# Walking through a minibinder interface on a Paenibacillus sulfurtransferase

The binder covered a mixed surface on a rhodanese-related sulfurtransferase from Paenibacillus: a hydrophobic N-terminal helix, a stretch rich in arginine and lysine, and neighbouring loops. It was a 94-residue minibinder that met this surface with two helices.

Target sequence: MFFAYMIAAMLLVYAYRRWVPIHGLKLMKCSELTQAKKDHPNLKVLDVRDVSEYTACHLKESVNISLGRLPFVWDKELSTEDEVIIVTPNRSEGLLAARKLKKVGFKSLFYLTDDCHSCTSSR

Starting binder: NDKEEEIEELASLMEIIAIKMIEQIDEIYEVADDIKFSLADMIQEYNNGEGISEKDLERFFSLLEELAEKIEQFLKYFEEFEELAEQLEEVKSQ

Predicted starting complex, target first:
Amino acid sequence: MFFAYMIAAMLLVYAYRRWVPIHGLKLMKCSELTQAKKDHPNLKVLDVRDVSEYTACHLKESVNISLGRLPFVWDKELSTEDEVIIVTPNRSEGLLAARKLKKVGFKSLFYLTDDCHSCTSSR
Amino acid sequence: NDKEEEIEELASLMEIIAIKMIEQIDEIYEVADDIKFSLADMIQEYNNGEGISEKDLERFFSLLEELAEKIEQFLKYFEEFEELAEQLEEVKSQ
């Protein structure tokens, strides 16, 4: 039935958006962060958690823009010429943020998982 | 053969419209995610006792309007696809 195919298409697009990495999005480990900042002087660290989560724990010198505000205010803190590391403990939210930034013209995007145990350790 | 050329042209147009429908579904999901997180921000403001930001509320309603526009555009593509499907069946029956 034609409607069954349409429902299948909708489910596939939904799954694609949640699970499939965006072309050109690079994964980064916490151990690589210090060197990346030296290698990329225009590197920006974007934390997409809400204000409460960000205030409780975040990386030094990071910018906080929640996912709900990101489509409206990204250009106040970021330029499409910047190299951006997206930081979140949630991979699907990281993919959503990366997709939004790529749609507005960002070309160099990285994703870093941080749940405030790996990268905020000062050891 | 004119008939086979017309069938191929209609099939090609239907493929283009189908791709646009898939792209529109992706855009609908994009706005739906924006609405979800915009609402989450306002819920946080309410729970903190600070009152809901007028800017966040305006953004939320603008997203609702955008969603309606994208759904409407999807329905227009769907109607175009059905019209092409009817034309294709008519040509095949000749």

All structures were computed, and every change in binding reflects a model's assessment of the interface rather than a measurement. Each variant was compared with the baseline, the best design up to that point. Mutated residues belong to the binder, and their contact partners to the target.

## 1. E30Q and K36R

Binder E30 formed salt bridges with target R17 and K100, while K36 sat near the like-charged R18. With E30Q and K36R, the binder was predicted to hold the target far less firmly. No reliable placement emerged. Neutralising E30 while keeping a positive charge at 36 may have suited this basic patch poorly.

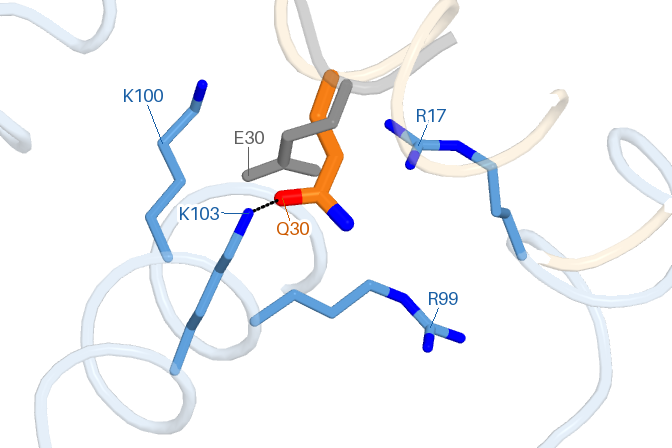
E30Q beside target R17, R99, K100 and K103, with the old side chain gray, the new one orange and target residues blue. The close-ups each come from a single predicted structure, whose polar contacts are dashed; the text follows the consensus of the predictions, so the two can differ.

## 2. M21Y, E30L and E45Y

M21 rested against target M6, E30 paired with R17 and K100, and E45 paired with R69. Carrying M21Y, E30L and E45Y, the binder fell far short of the baseline in predicted binding. Its position became uncertain, plausibly because acidic partners for the target's positive charges had gone.

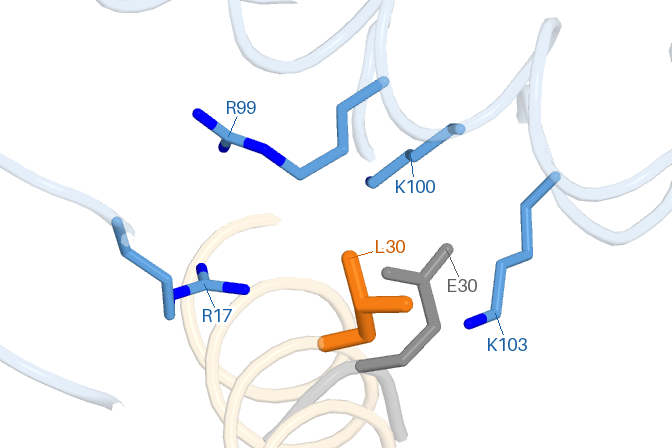
E30L with target R17, R99, K100 and K103.

## 3. Y29F, F37I and R59M

Y29 lay against target M10, V13, Y14 and R17 and hydrogen-bonded to the M10 backbone. F37 touched L67, E93 and L96, while R59 met F72 near the positive R69 and K76. Introduced together, Y29F, F37I and R59M produced a large predicted loss in binding. Without a dependable model of the complex, the cause remained open.

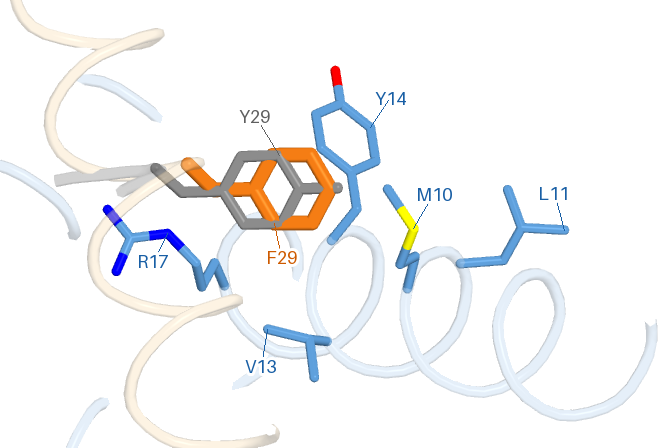
Y29F with target M10, L11, V13, Y14 and R17.

## 4. M21T, D34E and F81Y

M21 and F81 touched target M6 and F2 respectively, and D34 formed a salt bridge with K100. Once M21T, D34E and F81Y were made, binding was expected to decrease sharply. The binder could not be placed convincingly. Threonine offers less hydrophobic surface than methionine, and glutamate reaches further than aspartate; either might have mattered.

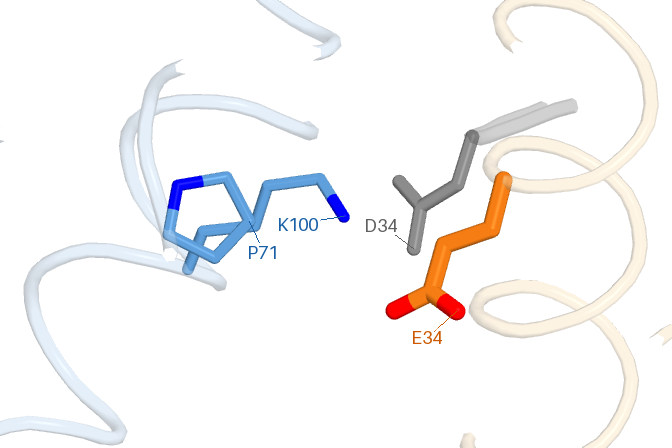
D34E with target P71 and K100.

## 5. A18Q, S38L and R59N

A18 had no persistent contact, S38 grazed target G68, and R59 touched F72 close to R69 and K76. With A18Q, S38L and R59N, predicted binding got better, and this variant became the baseline.

L38 settled against G68 and F72, N59 kept the F72 contact, and Q18 brushed Y5. Added hydrophobic contact and relief of charge repulsion were both plausible contributors.

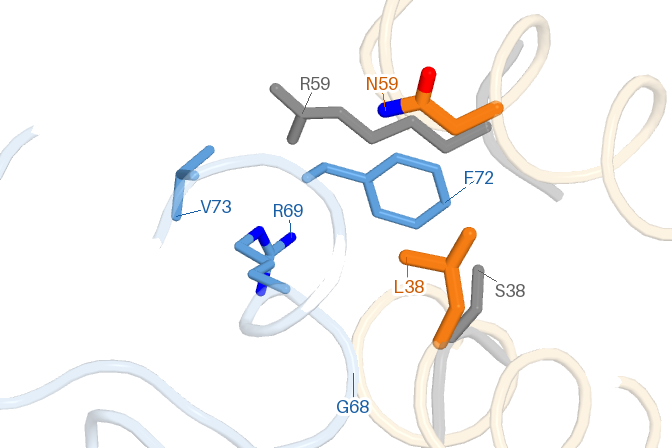
R59N and S38L with target G68, R69, F72 and V73.

## 6. I25W and D41E

I25 lay against target M10 and V13, while D41 hydrogen-bonded to S66 and formed a salt bridge with R69. The pairing of I25W and D41E amounted to a predicted downgrade. E41 preserved the aspartate's interactions, but W25 kept only M10, which binder F74 now also reached. The bulky ring may have fitted the target helix less well.

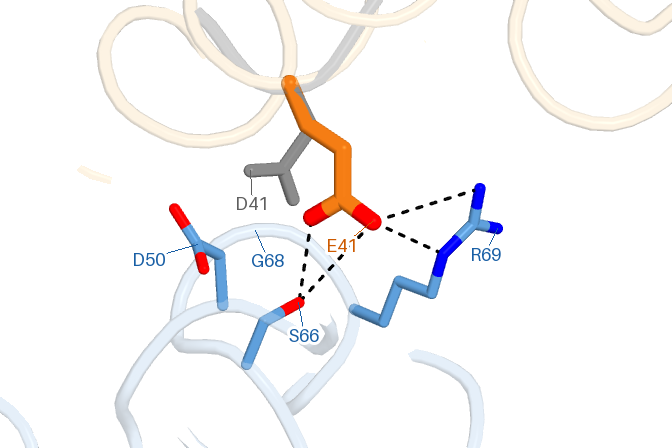
D41E with target D50, S66, G68 and R69.

## 7. I25V and E30L

I25 covered target M10 and V13, and E30 bridged R17 and K100. With I25V and E30L, the modelled hold on the target was much weaker. No trustworthy arrangement appeared. Valine is a modest trim, so suspicion fell more on the lost charge at 30.

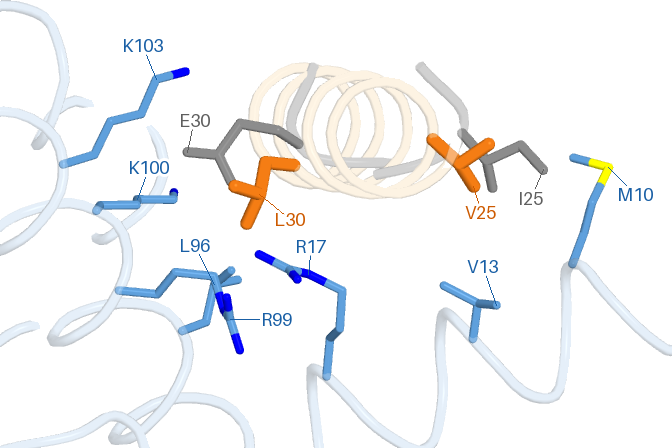
E30L and I25V with target M10, V13, R17 and K100.

## 8. Q18R, I25E and E45Y

Q18 brushed target Y5, I25 touched M10 and V13, and E45 paired with R69. The binder carrying Q18R, I25E and E45Y underperformed the baseline in predicted binding.

R18 on the binder found no lasting partner. Y45 leaned on V51 and R69 without a salt bridge, and binder E27 lost its pairing with K103. E25 still met M10 and V13, probably an unfavourable setting for a charge.

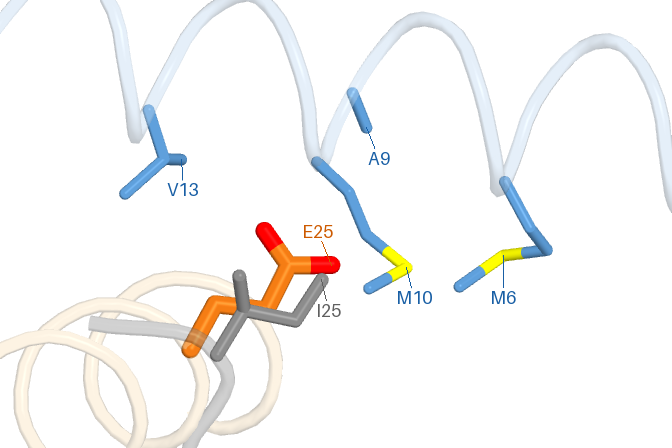
I25E with target M6, A9, M10 and V13.

## 9. D33G, L63V and F74H

D33 formed salt bridges with target R17 and R18, L63 touched F72, and F74 touched M6. Introducing D33G, L63V and F74H produced a steep drop in predicted binding.

G33 lost its partners, while V63 retained F72. H74 touched F2, Y5 and M6 and hydrogen-bonded to Y5, and binder M21 and I25 shifted along the target helix. These new contacts apparently could not offset the lost salt bridges or glycine's tendency to loosen a helix.

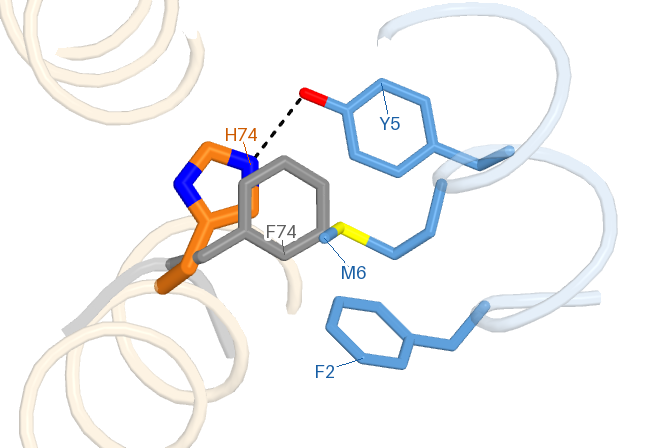
F74H with target F2, Y5 and M6.

## 10. D2P and F81H

Binder D2 had no regular target contact, and F81 rested on target F2. Once D2P and F81H were in place, binding was expected to increase, making this the new baseline. P2 stayed clear of the target, H81 kept the F2 contact, and binder Q18 now reached F2 too. That small change did not clearly explain the gain.

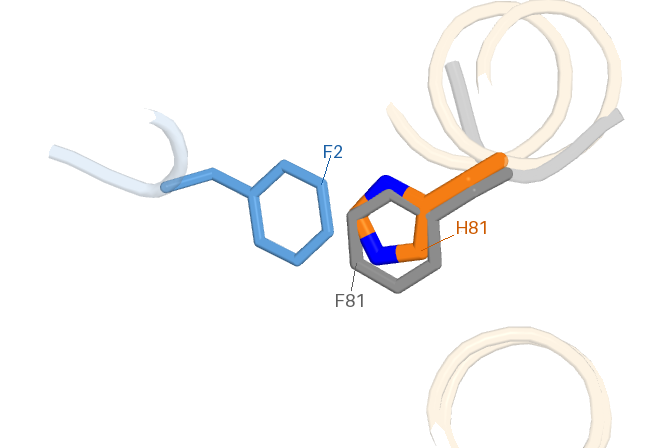
F81H with target F2.

## 11. Y29F and E45Q

Y29 hydrogen-bonded to the target's M10 backbone amid M10, V13, Y14 and R17, and E45 paired with R69. With Y29F and E45Q, predicted binding stayed about where it was, and the baseline was retained.

F29 kept the ring contacts without the hydrogen bond, while Q45 traded its salt bridge for a hydrogen bond to R69. The hydroxyl and the charge both looked dispensable, suggesting that variant 3 suffered from its other mutations.

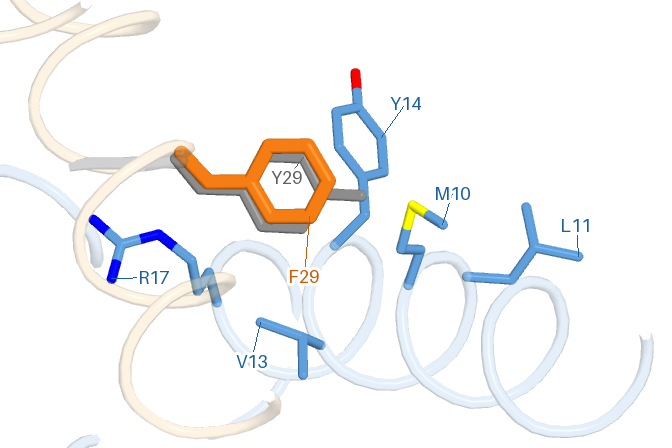
Y29F with target M10, L11, V13, Y14 and R17.

## 12. E30Q, D34E and L38S

E30 paired with target R17 and K100, D34 paired with K100 beside P71, and L38 covered G68 and F72. Together, E30Q, D34E and L38S were a major predicted downgrade. The binder's placement was unreliable. Disturbing the acids around K100 while removing the leucine probably weakened neighbouring anchors at once.

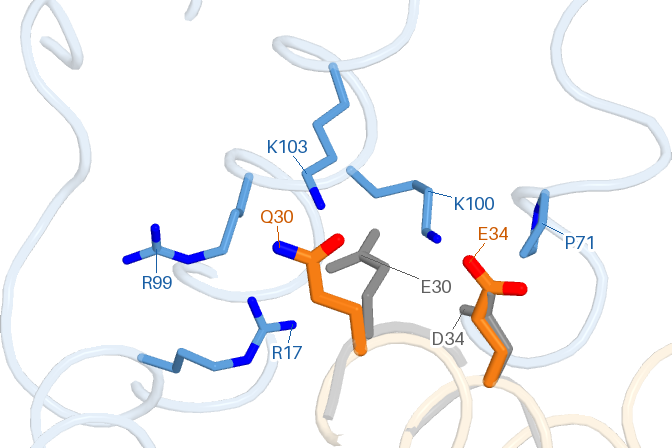
E30Q and D34E, laid onto the baseline's pose, with target R17, P71 and K100.

## 13. I25T, E30L and L63M

I25 touched target M10 and V13, E30 bridged R17 and K100, and L63 met F72. With I25T, E30L and L63M, the binder was predicted to grip far less firmly. The complex could not be modelled with confidence, as in every earlier variant lacking E30, although that residue was never changed alone.

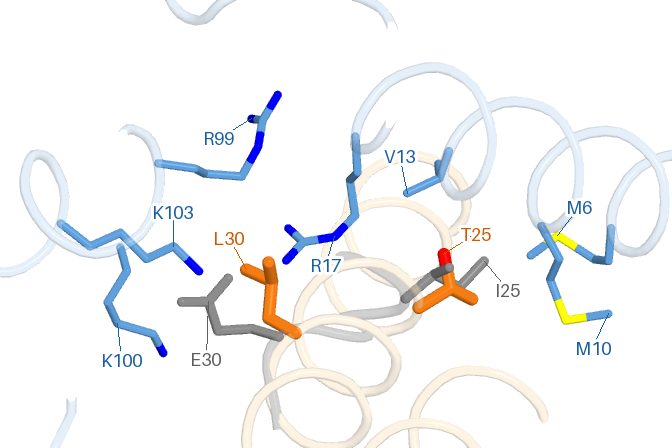
I25T and E30L, laid onto the baseline's pose, with target M10, V13, R17 and K100.

## 14. S12A, K36G and F78W

S12 had no persistent contact, K36 sat near target R18, and F78 touched F2. Carrying S12A, K36G and F78W, the binder outperformed the baseline in predicted binding and replaced it.

W78 spread across F2, F3 and M6, while A12 and G36 stayed out of contact. The larger ring probably buried more hydrophobic surface, and removing the lysine may have eased repulsion from R18.

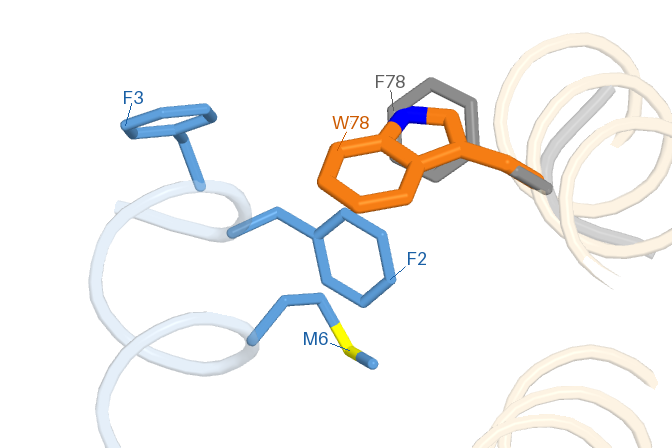
F78W with target F2, F3 and M6.

## 15. I22T, G49A and K55E

I22 grazed target Y5, A9 and V13, while loop residue G49 and helical K55 had no regular partners. Introduced into the baseline, I22T, G49A and K55E produced a large predicted loss.

T22 made the same light contacts, A49 made none, and E55 gained a salt bridge with K76. The contacts did not explain the loss; an effect on the binder's own fold was possible.

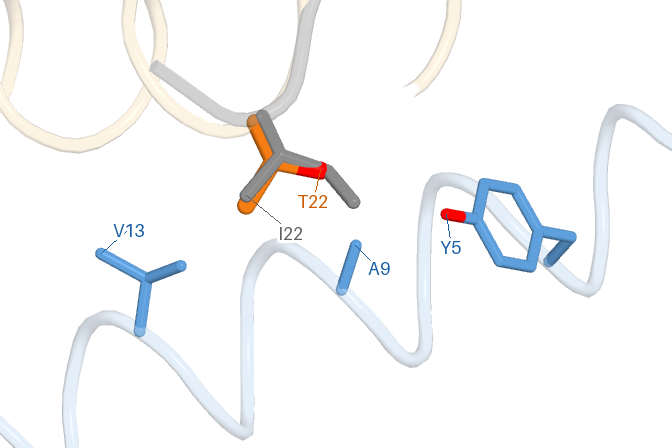
I22T with target Y5, A9 and V13.

## 16. F37G, E45S and E82Q

F37 lay against target L67, E93 and L96, E45 paired with R69, and E82 skimmed F2. After F37G, E45S and E82Q, binding was expected to fall steeply.

G37 only grazed G68, S45 made faint contact with R69, and Q82 still skimmed F2. Since variant 11 had tolerated a neutral residue at 45, the missing aromatic ring seemed the likelier cause.

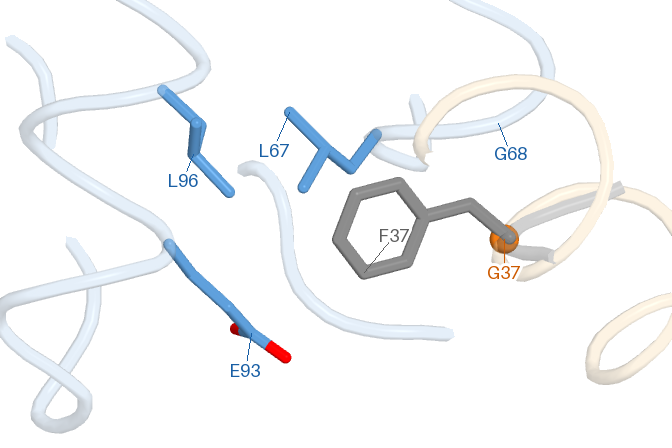
F37G with target L67, G68, E93 and L96.

## 17. D33M, F74Y and H81R

D33 paired with target R17 and R18, F74 touched M6, and H81 touched F2. With D33M, F74Y and H81R, predicted binding got much worse.

M33 merely brushed L96, Y74 kept M6, and R81 left F2. Binder Q18 and M21 also lost F2, and M21 moved from M6 to Y5. Lost salt bridges and poorer coverage of the target's N-terminus probably both contributed.

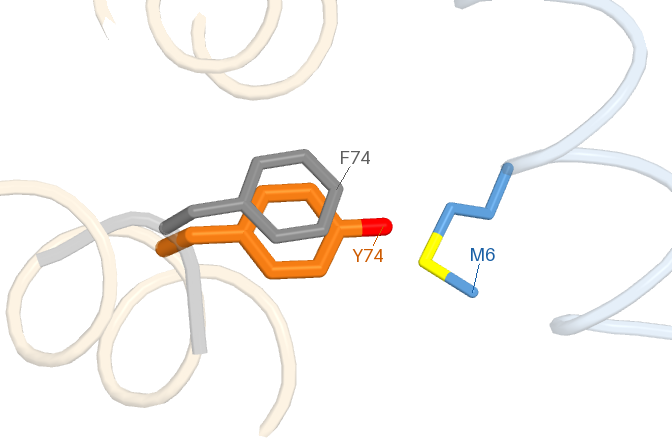
F74Y with target M6.

## 18. I22T and Q44M

I22 lightly touched target Y5, A9 and V13, and Q44 hydrogen-bonded to D50. The combination of I22T and Q44M was a predicted downgrade. T22 kept its light contacts, while M44 lay against D50 without the hydrogen bond. That missing bond may have mattered, though I22T, shared with variant 15, was also suspect.

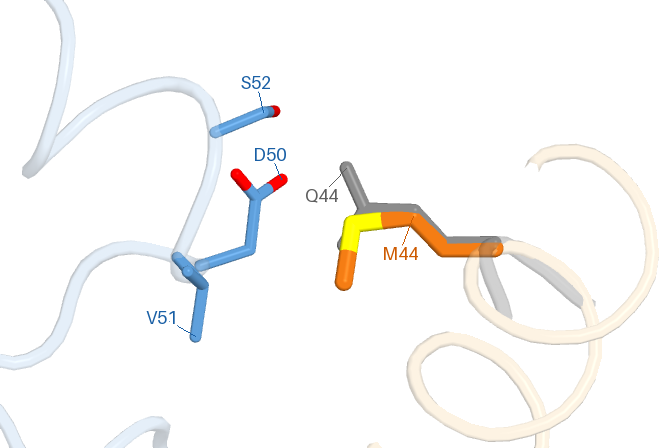
Q44M with target D50, V51 and S52.

## 19. E27K, D34V and F37Y

E27 and D34 formed salt bridges with target K103 and K100 respectively, and F37 touched L67, E93 and L96. With E27K, D34V and F37Y, the predicted hold was far weaker. No credible binding position emerged. Removing acids and adding a lysine opposite target lysines probably spoiled the charge match.

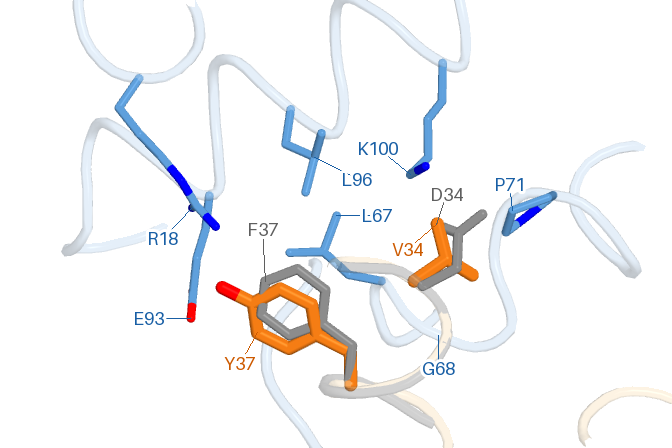
F37Y and D34V with target L67, E93, L96 and K100.

## The final design and the target's preferences

Variant 14 was the best overall, with a confidently modelled interface and far better predicted binding than the start. It carried A18Q, S38L and R59N from variant 5, D2P and F81H from variant 10, and its own S12A, K36G and F78W.

Final binder: NPKEEEIEELAALMEIIQIKMIEQIDEIYEVADDIGFLLADMIQEYNNGEGISEKDLENFFSLLEELAEKIEQFLKYWEEHEELAEQLEEVKSQ

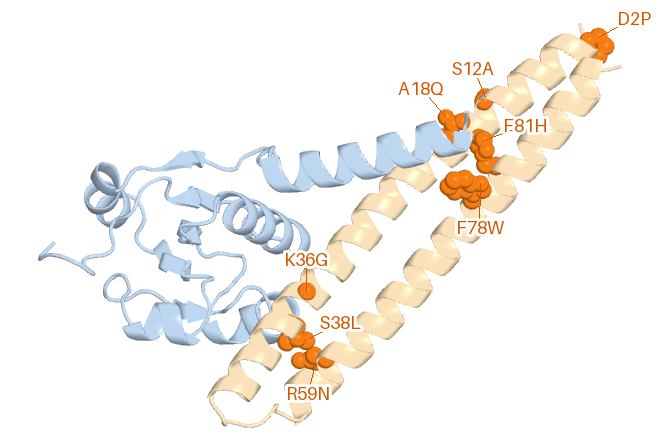
The final complex, with the target pale blue, the binder pale orange and side chains that differ from the start as orange spheres.

Because mutations came in groups, individual preferences were inferences. Against the target's basic patch of R17, R18, K100 and K103, the predictions favoured binder acids at 26, 27, 30, 33 and 34, with the strongest evidence for E30, D33 and D34. Around target R69, binder D41, E45 and D56 supplied negative charge, though glutamine was tolerated at 45, and Q44 hydrogen-bonded to target D50.

Along the target's hydrophobic helix, the predictions favoured binder M21, I25, an aromatic ring at 29, F74 and W78, with H81 beside target F2. Binder F37 covered target L67 and L96, while L38, N59 and L63 gathered around target F72.

Predicted binding was better without the binder's positive charges at 36 and 59. The changes to avoid, on these predictions, were stripping the central acids, replacing F37, putting a bulky or charged side chain at 25, and making position 22 polar.